Researcher: The target is the small ribosomal subunit protein bS6 from Ignavibacteriota, and the binder is a nanobody.

Target sequence: MKNNHYESVVIINAALEDEHIDSNISRIEEFIKSHNGEIIDIDKWGRKRLAYPISKSKSGYYVIFRFISTRDLIAQLERTYRLDESIIRYLTIVLEPKALEFIAKQALQKKEEEAEKAEIAAQASEEQTTKSTKENTE

Starting nanobody: QVQLQESGGGLVEAGGSLRLSCLGSGLPISRYLMGWFRQAPGKEREFVASILGGSGDTNYADSVKGRFTISRDNAKNTVYLQMSSLKPEDTAVYYCAGVSFRRRPVWGQGTQVTVSS

A model of the two together, with the target as the first chain:
Amino acid sequence: MKNNHYESVVIINAALEDEHIDSNISRIEEFIKSHNGEIIDIDKWGRKRLAYPISKSKSGYYVIFRFISTRDLIAQLERTYRLDESIIRYLTIVLEPKALEFIAKQALQKKEEEAEKAEIAAQASEEQTTKSTKENTE
Amino acid sequence: QVQLQESGGGLVEAGGSLRLSCLGSGLPISRYLMGWFRQAPGKEREFVASILGGSGDTNYADSVKGRFTISRDNAKNTVYLQMSSLKPEDTAVYYCAGVSFRRRPVWGQGTQVTVSS
Repeated sequence: MKNNHYESVVIINAALEDEHIDSNISRIEEFIKSHNGEIIDIDKWGRKRLAYPISKSKSGYYVIFRFISTRDLIAQLERTYRLDESIIRYLTIVLEPKALEFIAKQALQKKEEEAEKAEIAAQASEEQTTKSTKENTE
Repeated sequence: QVQLQESGGGLVEAGGSLRLSCLGSGLPISRYLMGWFRQAPGKEREFVASILGGSGDTNYADSVKGRFTISRDNAKNTVYLQMSSLKPEDTAVYYCAGVSFRRRPVWGQGTQVTVSS
């Protein structure tokens, strides 16, 4: 079986206590590992307001699992999602090689914007430090 | 301490071949979407080819299809770009890149490829 790169977005009932949410996250992680998946990272976005209610909930706890596994693991994983009442919604996607161009270009633009902001901030800080030094020497 | 280091660039005549290498340090390429970009003077960095470290699935820019082949050796933590039927318009600095979904890409320092007519 071919190993693919997956990202699984899971929305957990935000009304649950943090300990229960963390237990859910740990359970999903262990499922992936025990079925020969390799976790890349787990990105906890936390509680977010939903665009519109899902199952009477106006908020959800967003967590993103990124991992390498076979397609067979995905079928089993998503079955466990469907059986779990605390999971409001989920979406699992596969990373395609076509994505590199978009991701890299987007990151280059963001890096350029951050560099401009940092240069402006450094210039402002340098001007402020120079003024303070002049005041102290007089 | 994640680094990518390219090698294999140089001067070659049109119609010739070169093989570029990209050695990863501190990142297992098997977990990454790896690829090559190139940048000619005064132009924006453009996509050349990509490979998923896990699956081995590839993608190519239209301008290099049939001439360039991307591959990887996960045991050596290295990505390759085999370039054939080189043209003067392939002249550029070639950059290796690696990304995992939403993380910022890691870039190499670049290696110069010059194709003389």

Where is the site?

Modeller: Numbering each chain sequentially, it spans target strands carrying His5, Glu38, Asp41 and Arg66, a loop at Leu95, and the helix from Pro97 onward. These structures and binding effects are model predictions, and experiments might show otherwise.

Researcher: Take G35L with V99F. The binder's Gly35 grazes target Leu100, and its Val99 rests against Leu100 and Ile103. What do you predict for engagement?

Modeller: Probably far weaker engagement, with no reliable pose. Both swaps add bulk facing the helix, which may leave too little room.

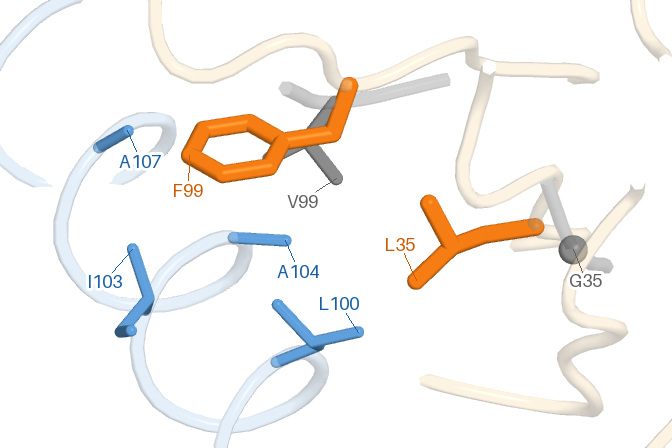
G35L and V99F near target Leu100 and Ile103, with old side chains gray, new ones orange and target residues blue. Throughout, dashed lines are the polar contacts of just the one model drawn; the text goes by what most predictions agree on, which may be fewer bonds.

Researcher: In R31Y with N59T, binder Arg31 forms a salt bridge with target Glu38, and Asn59 lies against Pro97 and Lys98. Is affinity enhanced over the starting design?

Modeller: No, predicted affinity is greatly diminished, and the placement is uncertain. Losing the charge pair could matter, but so could putting branched threonine beside the helix.

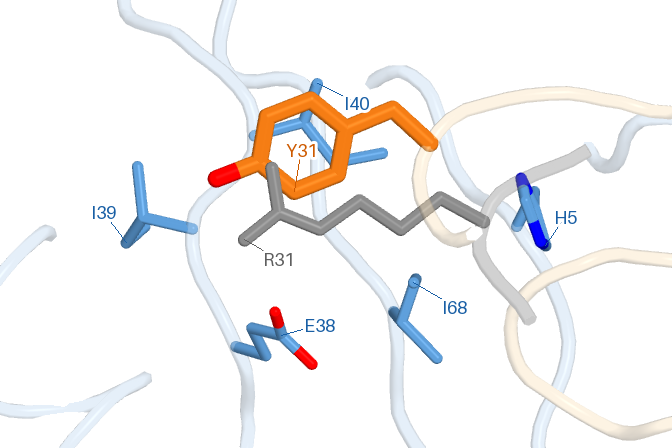
R31Y near target Glu38, Ile40 and Ile68.

Researcher: R31F with L33Y replaces that same arginine and the binder's Leu33, which nestles among target Leu95, Pro97, Ala99 and Leu100. Does this mutant lose affinity?

Modeller: Yes, a great deal in the prediction, and no dependable complex emerges. Phenylalanine cannot pair with Glu38, and tyrosine may overfill the leucine's niche.

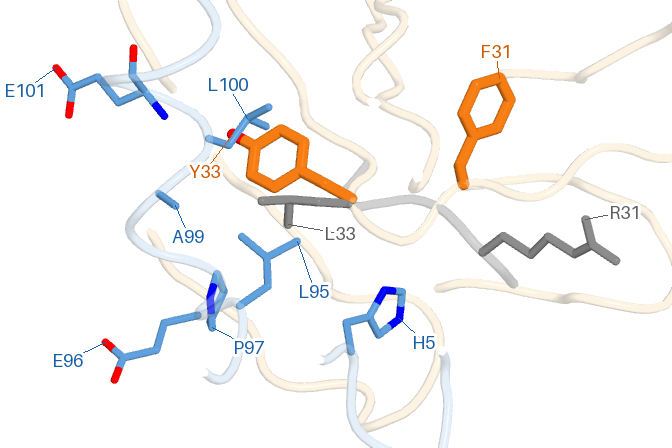
R31F and L33Y laid onto the earlier design's pose, near target Leu95, Pro97 and Leu100.

Researcher: Binder Phe101, in CDR3, touches target His5, Tyr6, Glu7, Arg66 and Leu95. How does F101I change binding?

Modeller: It severely erodes predicted binding, leaving the pose unresolved. This lone swap suggests that hydrophobicity is not enough here and that the flat ring's shape matters.

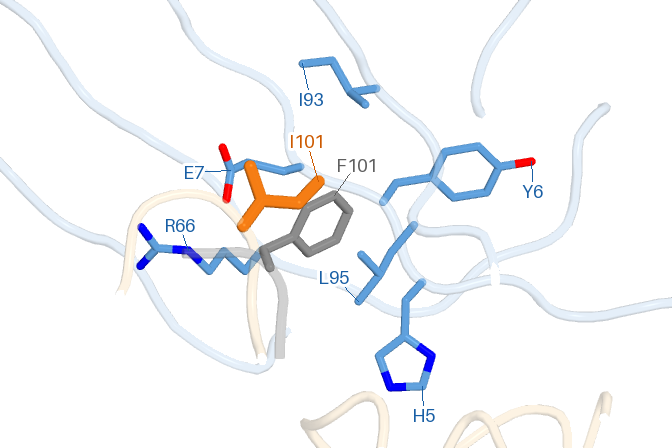
F101I near target His5, Tyr6, Arg66 and Leu95.

Researcher: Binder Tyr32 only brushes target His5, as Gly35 does Leu100. Does Y32G with G35L leave binding better or worse?

Modeller: Much worse, as modelled, with no trustworthy arrangement. Tyrosine may support CDR1's shape, or leucine may crowd the helix. Both mutants carrying G35L fare badly, but neither isolates it.

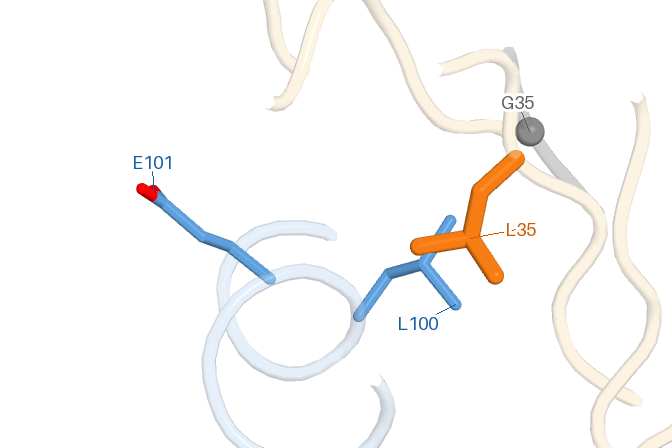
G35L laid onto the earlier design's pose, near target Leu100 and Glu101.

Researcher: R31M with N59G changes the binder's partners for target Glu38 and for Pro97 and Lys98. What is the consequence for engagement?

Modeller: Probably much weaker engagement, without a settled pose. Methionine keeps arginine's reach but lacks its charge, and glycine offers the helix no side chain. Either could be responsible.

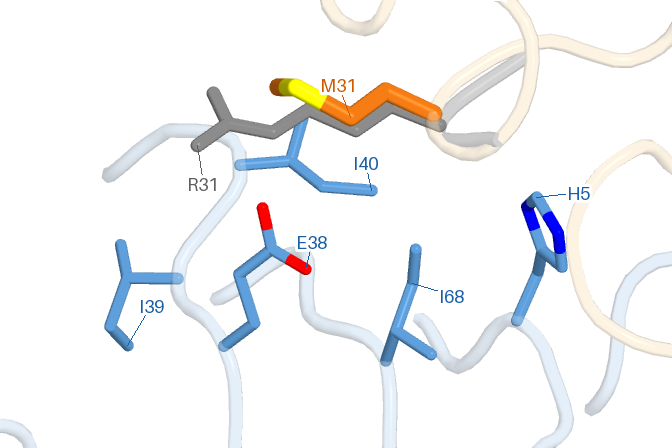
R31M laid onto the earlier design's pose, near target Glu38 and Ile40.

Researcher: Binder Gly54 makes a backbone hydrogen bond to target His5, which Phe101 also touches. Does G54I with F101Y enhance affinity?

Modeller: No, computed affinity falls sharply and the docking is unreliable. Isoleucine may be too bulky for this part of CDR2, or the new hydroxyl may fit poorly against the strands.

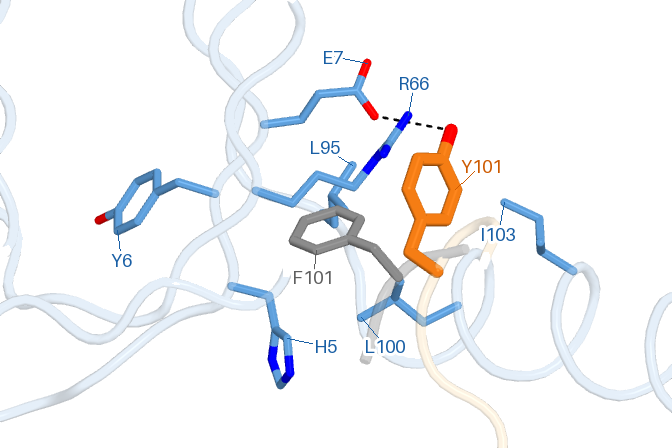
F101Y near target His5, Glu7, Arg66 and Leu95.

Researcher: Y32L with F101R replaces two binder rings, one skimming target His5 and one lying between His5, Arg66 and Leu95. Is affinity lost?

Modeller: Yes, a large loss is predicted, with no credible pose. Arginine would bring positive charge near target Arg66, a plausible penalty, though Y32L may contribute.

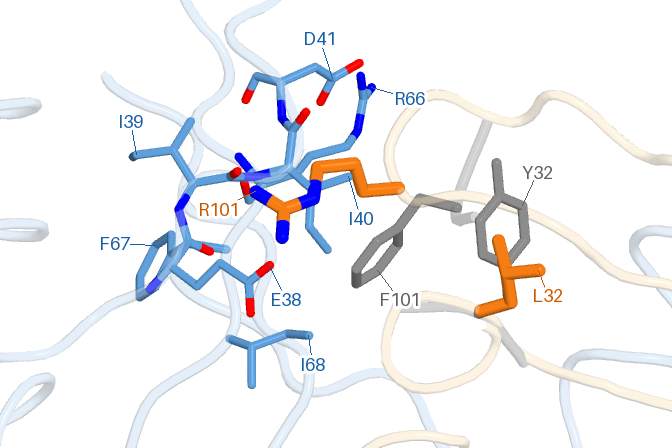
Y32L and F101R laid onto the earlier design's pose, near target Ile40, Asp41 and Arg66.

Researcher: Binder Leu33 and Ser50 both meet target Leu100, and the serine hydrogen-bonds to Pro97's backbone. What does L33M with S50D do to binding?

Modeller: It erodes modelled binding drastically, and the binder finds no clear placement. Aspartate would put a charge in greasy surroundings and normally cannot donate that hydrogen bond. Methionine might also fit less snugly. The starting nanobody remains the best design so far.

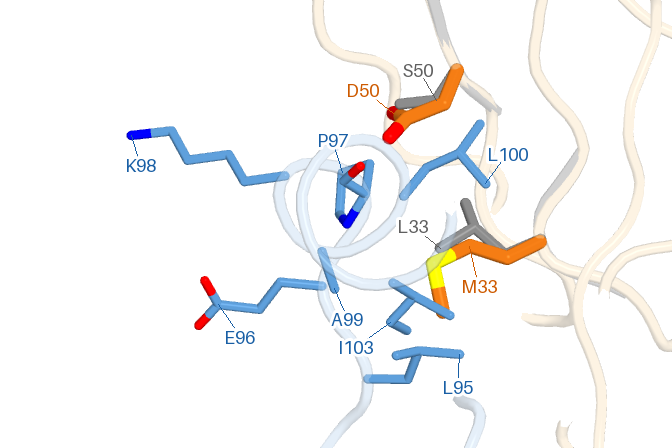
L33M and S50D laid onto the earlier design's pose, near target Leu95, Pro97 and Leu100.

Researcher: Binder Ser30 lightly touches target His5 and Ile68, next to Arg31's bridge with Glu38. Is S30R with R31Y better or worse?

Modeller: Better, by prediction, so both swaps carry forward. Arg30 takes over the salt bridge, while Tyr31 hydrogen-bonds to Glu38 and lies against Ile40 and Ile68. Binder Arg45 also reaches target Leu108. R31Y fared badly alongside N59T, so it may need the relocated charge, or the threonine may have been the problem.

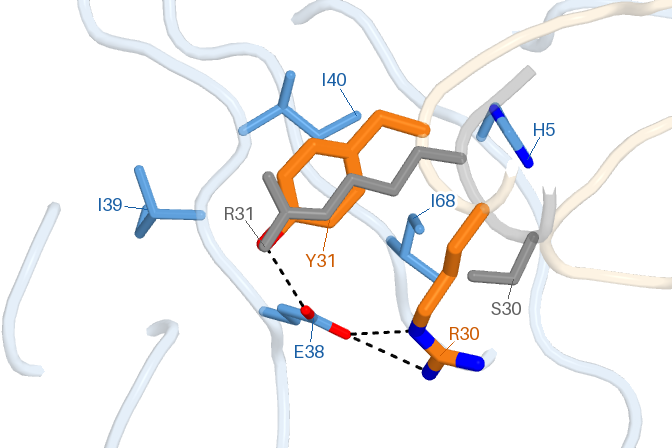
S30R and R31Y near target Glu38, Ile40 and Ile68.

Researcher: Y31R with T58A replaces that tyrosine on target Glu38, Ile40 and Ile68, plus binder Thr58 at the edge of Pro97. What do you expect?

Modeller: Probably weaker engagement than the best design so far. Arg31 bridges to Glu38 and touches Ile40 but misses Ile68, and binder Phe101 loses target Ile93. Ala58 still just skims Pro97. A second arginine may be worth less than the ring, though T58A is not ruled out.

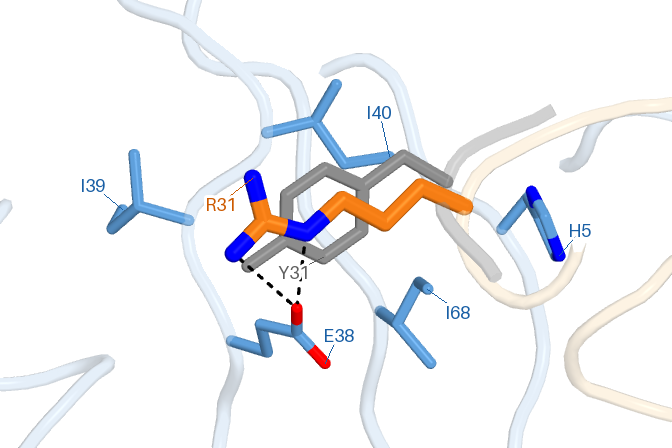
Y31R near target Glu38, Ile40 and Ile68.

Researcher: Y31S alone replaces the same tyrosine, with its Glu38 bond and isoleucine contacts. Is affinity enhanced?

Modeller: No, it is predicted to diminish. Ser31 keeps only target Ile40. Serine has a hydroxyl too, so tyrosine's reach and ring surface seem to be what count.

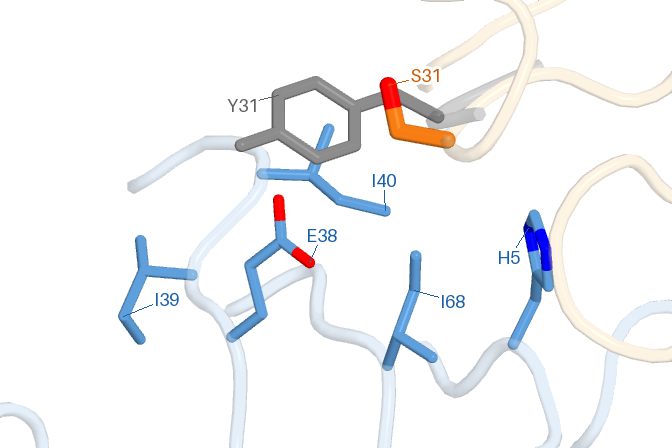
Y31S near target Glu38, Ile40 and Ile68.

Researcher: G54A alters the binder glycine whose backbone bonds to target His5. Does this mutant lose affinity?

Modeller: No, it gains predicted affinity and becomes the best design so far. Ala54 touches target Ile68. Its His5 bond drops out, but binder Arg30 makes a backbone bond there, while Phe101 loses target Arg66. A methyl probably fills a small gap that isoleucine might overfill.

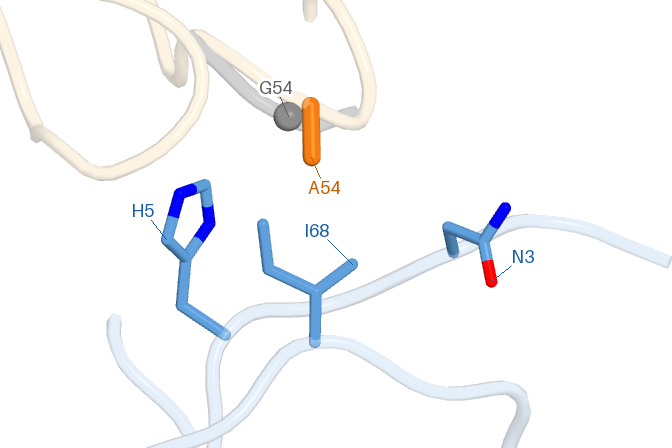
G54A near target Asn3, His5 and Ile68.

Researcher: Binder Ile29, in CDR1, has no lasting contact with the target. How does I29L change binding?

Modeller: It leaves predicted binding about as is, so isoleucine stays. Leucine makes no stable contact either, which fits a conservative swap away from the interface.

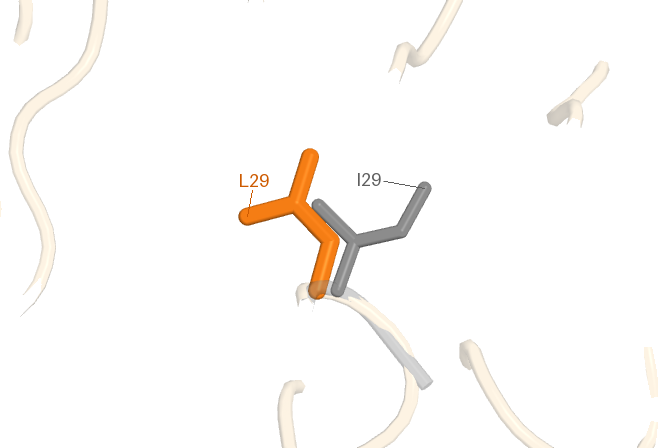
I29L, with no target residue close enough to be drawn.

Researcher: Binder Leu52 sits against target His5, Leu95 and Pro97, and Asn59 against Pro97 and Lys98. Is L52F with N59D better or worse?

Modeller: Far worse in the prediction, so neither is kept. Phe52 trades His5 for Glu96, and Asp59 disengages despite the nearby lysine. Binder Tyr31, Leu33 and Phe47 lose packing against target Glu38, Ala99 and Leu100, respectively. Binder Pro105 gains target Ile103, but binder Arg102 nears the like-charged Arg66. Such scattered changes suggest the whole nanobody shifts, and either swap could cause that.

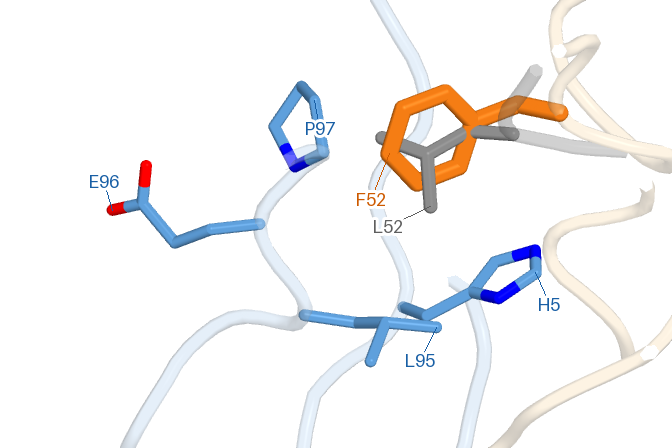
L52F near target His5, Leu95, Glu96 and Pro97.

Researcher: Binder Ser100 grazes target Arg66, and Pro105 rests on Ala107. What do you predict for S100K with P105V?

Modeller: Probably stronger engagement, and both are kept. Lys100 lies along target Ile40 and forms a salt bridge with Asp41, while Val105 only brushes Ile103, Ala104 and Ala107. Binder Ala54 now touches and backbone-bonds to His5, and Phe101 regains Arg66. The charge pair is an appealing explanation, but removing proline could also let CDR3 settle.

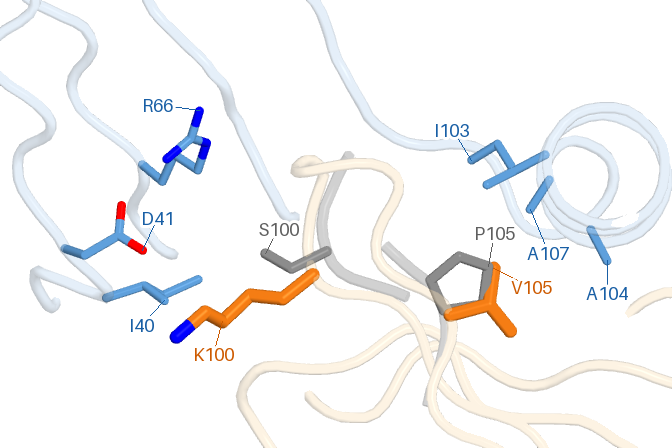
S100K and P105V near target Ile40, Asp41 and Ala107.

Researcher: Which design is best overall?

Modeller: The one carrying S30R, R31Y, G54A, S100K and P105V. It is predicted to bind far better than the start, with a confidently modelled interface.

Final nanobody: QVQLQESGGGLVEAGGSLRLSCLGSGLPIRYYLMGWFRQAPGKEREFVASILGASGDTNYADSVKGRFTISRDNAKNTVYLQMSSLKPEDTAVYYCAGVKFRRRVVWGQGTQVTVSS

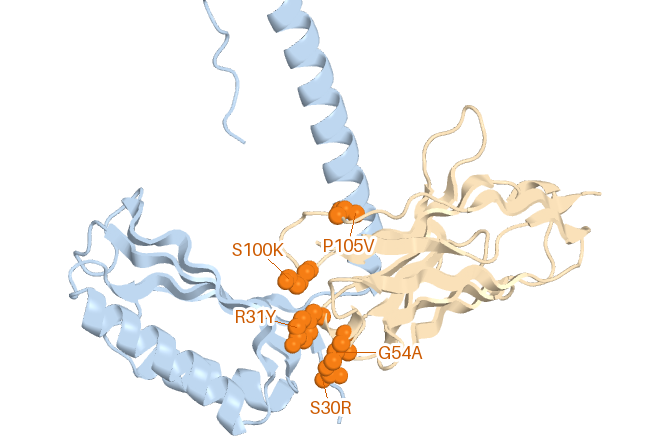
The whole final complex, with the target pale blue, the binder pale orange and side chains that differ from the start as orange spheres.

Researcher: What does this target want from a binder?

Modeller: The predictions favor positive charges facing the target's Glu38 and Asp41, supplied by binder Arg30 and Lys100. They favor tyrosine at binder position 31, to bond with Glu38 while covering Ile40 and Ile68, a small alanine at 54, and phenylalanine at 101 between the target's His5, Arg66 and Leu95.

Along the target's helix and the loop before it, they favor hydrophobic cover from binder Leu33, Phe37, Phe47, Leu52, Val99 and Trp107, with Ser50 bonding to Pro97's backbone and Asn59 alongside. Binder Asp57 pairs with target Lys2.

Avoid replacing Phe101, shrinking Tyr31 or leaving Glu38 without a positive partner. Be wary too of extra bulk at binder positions 33, 35, 52 and 99, a large residue at 54, and acids at 50 or 59, though those warnings rest on paired swaps.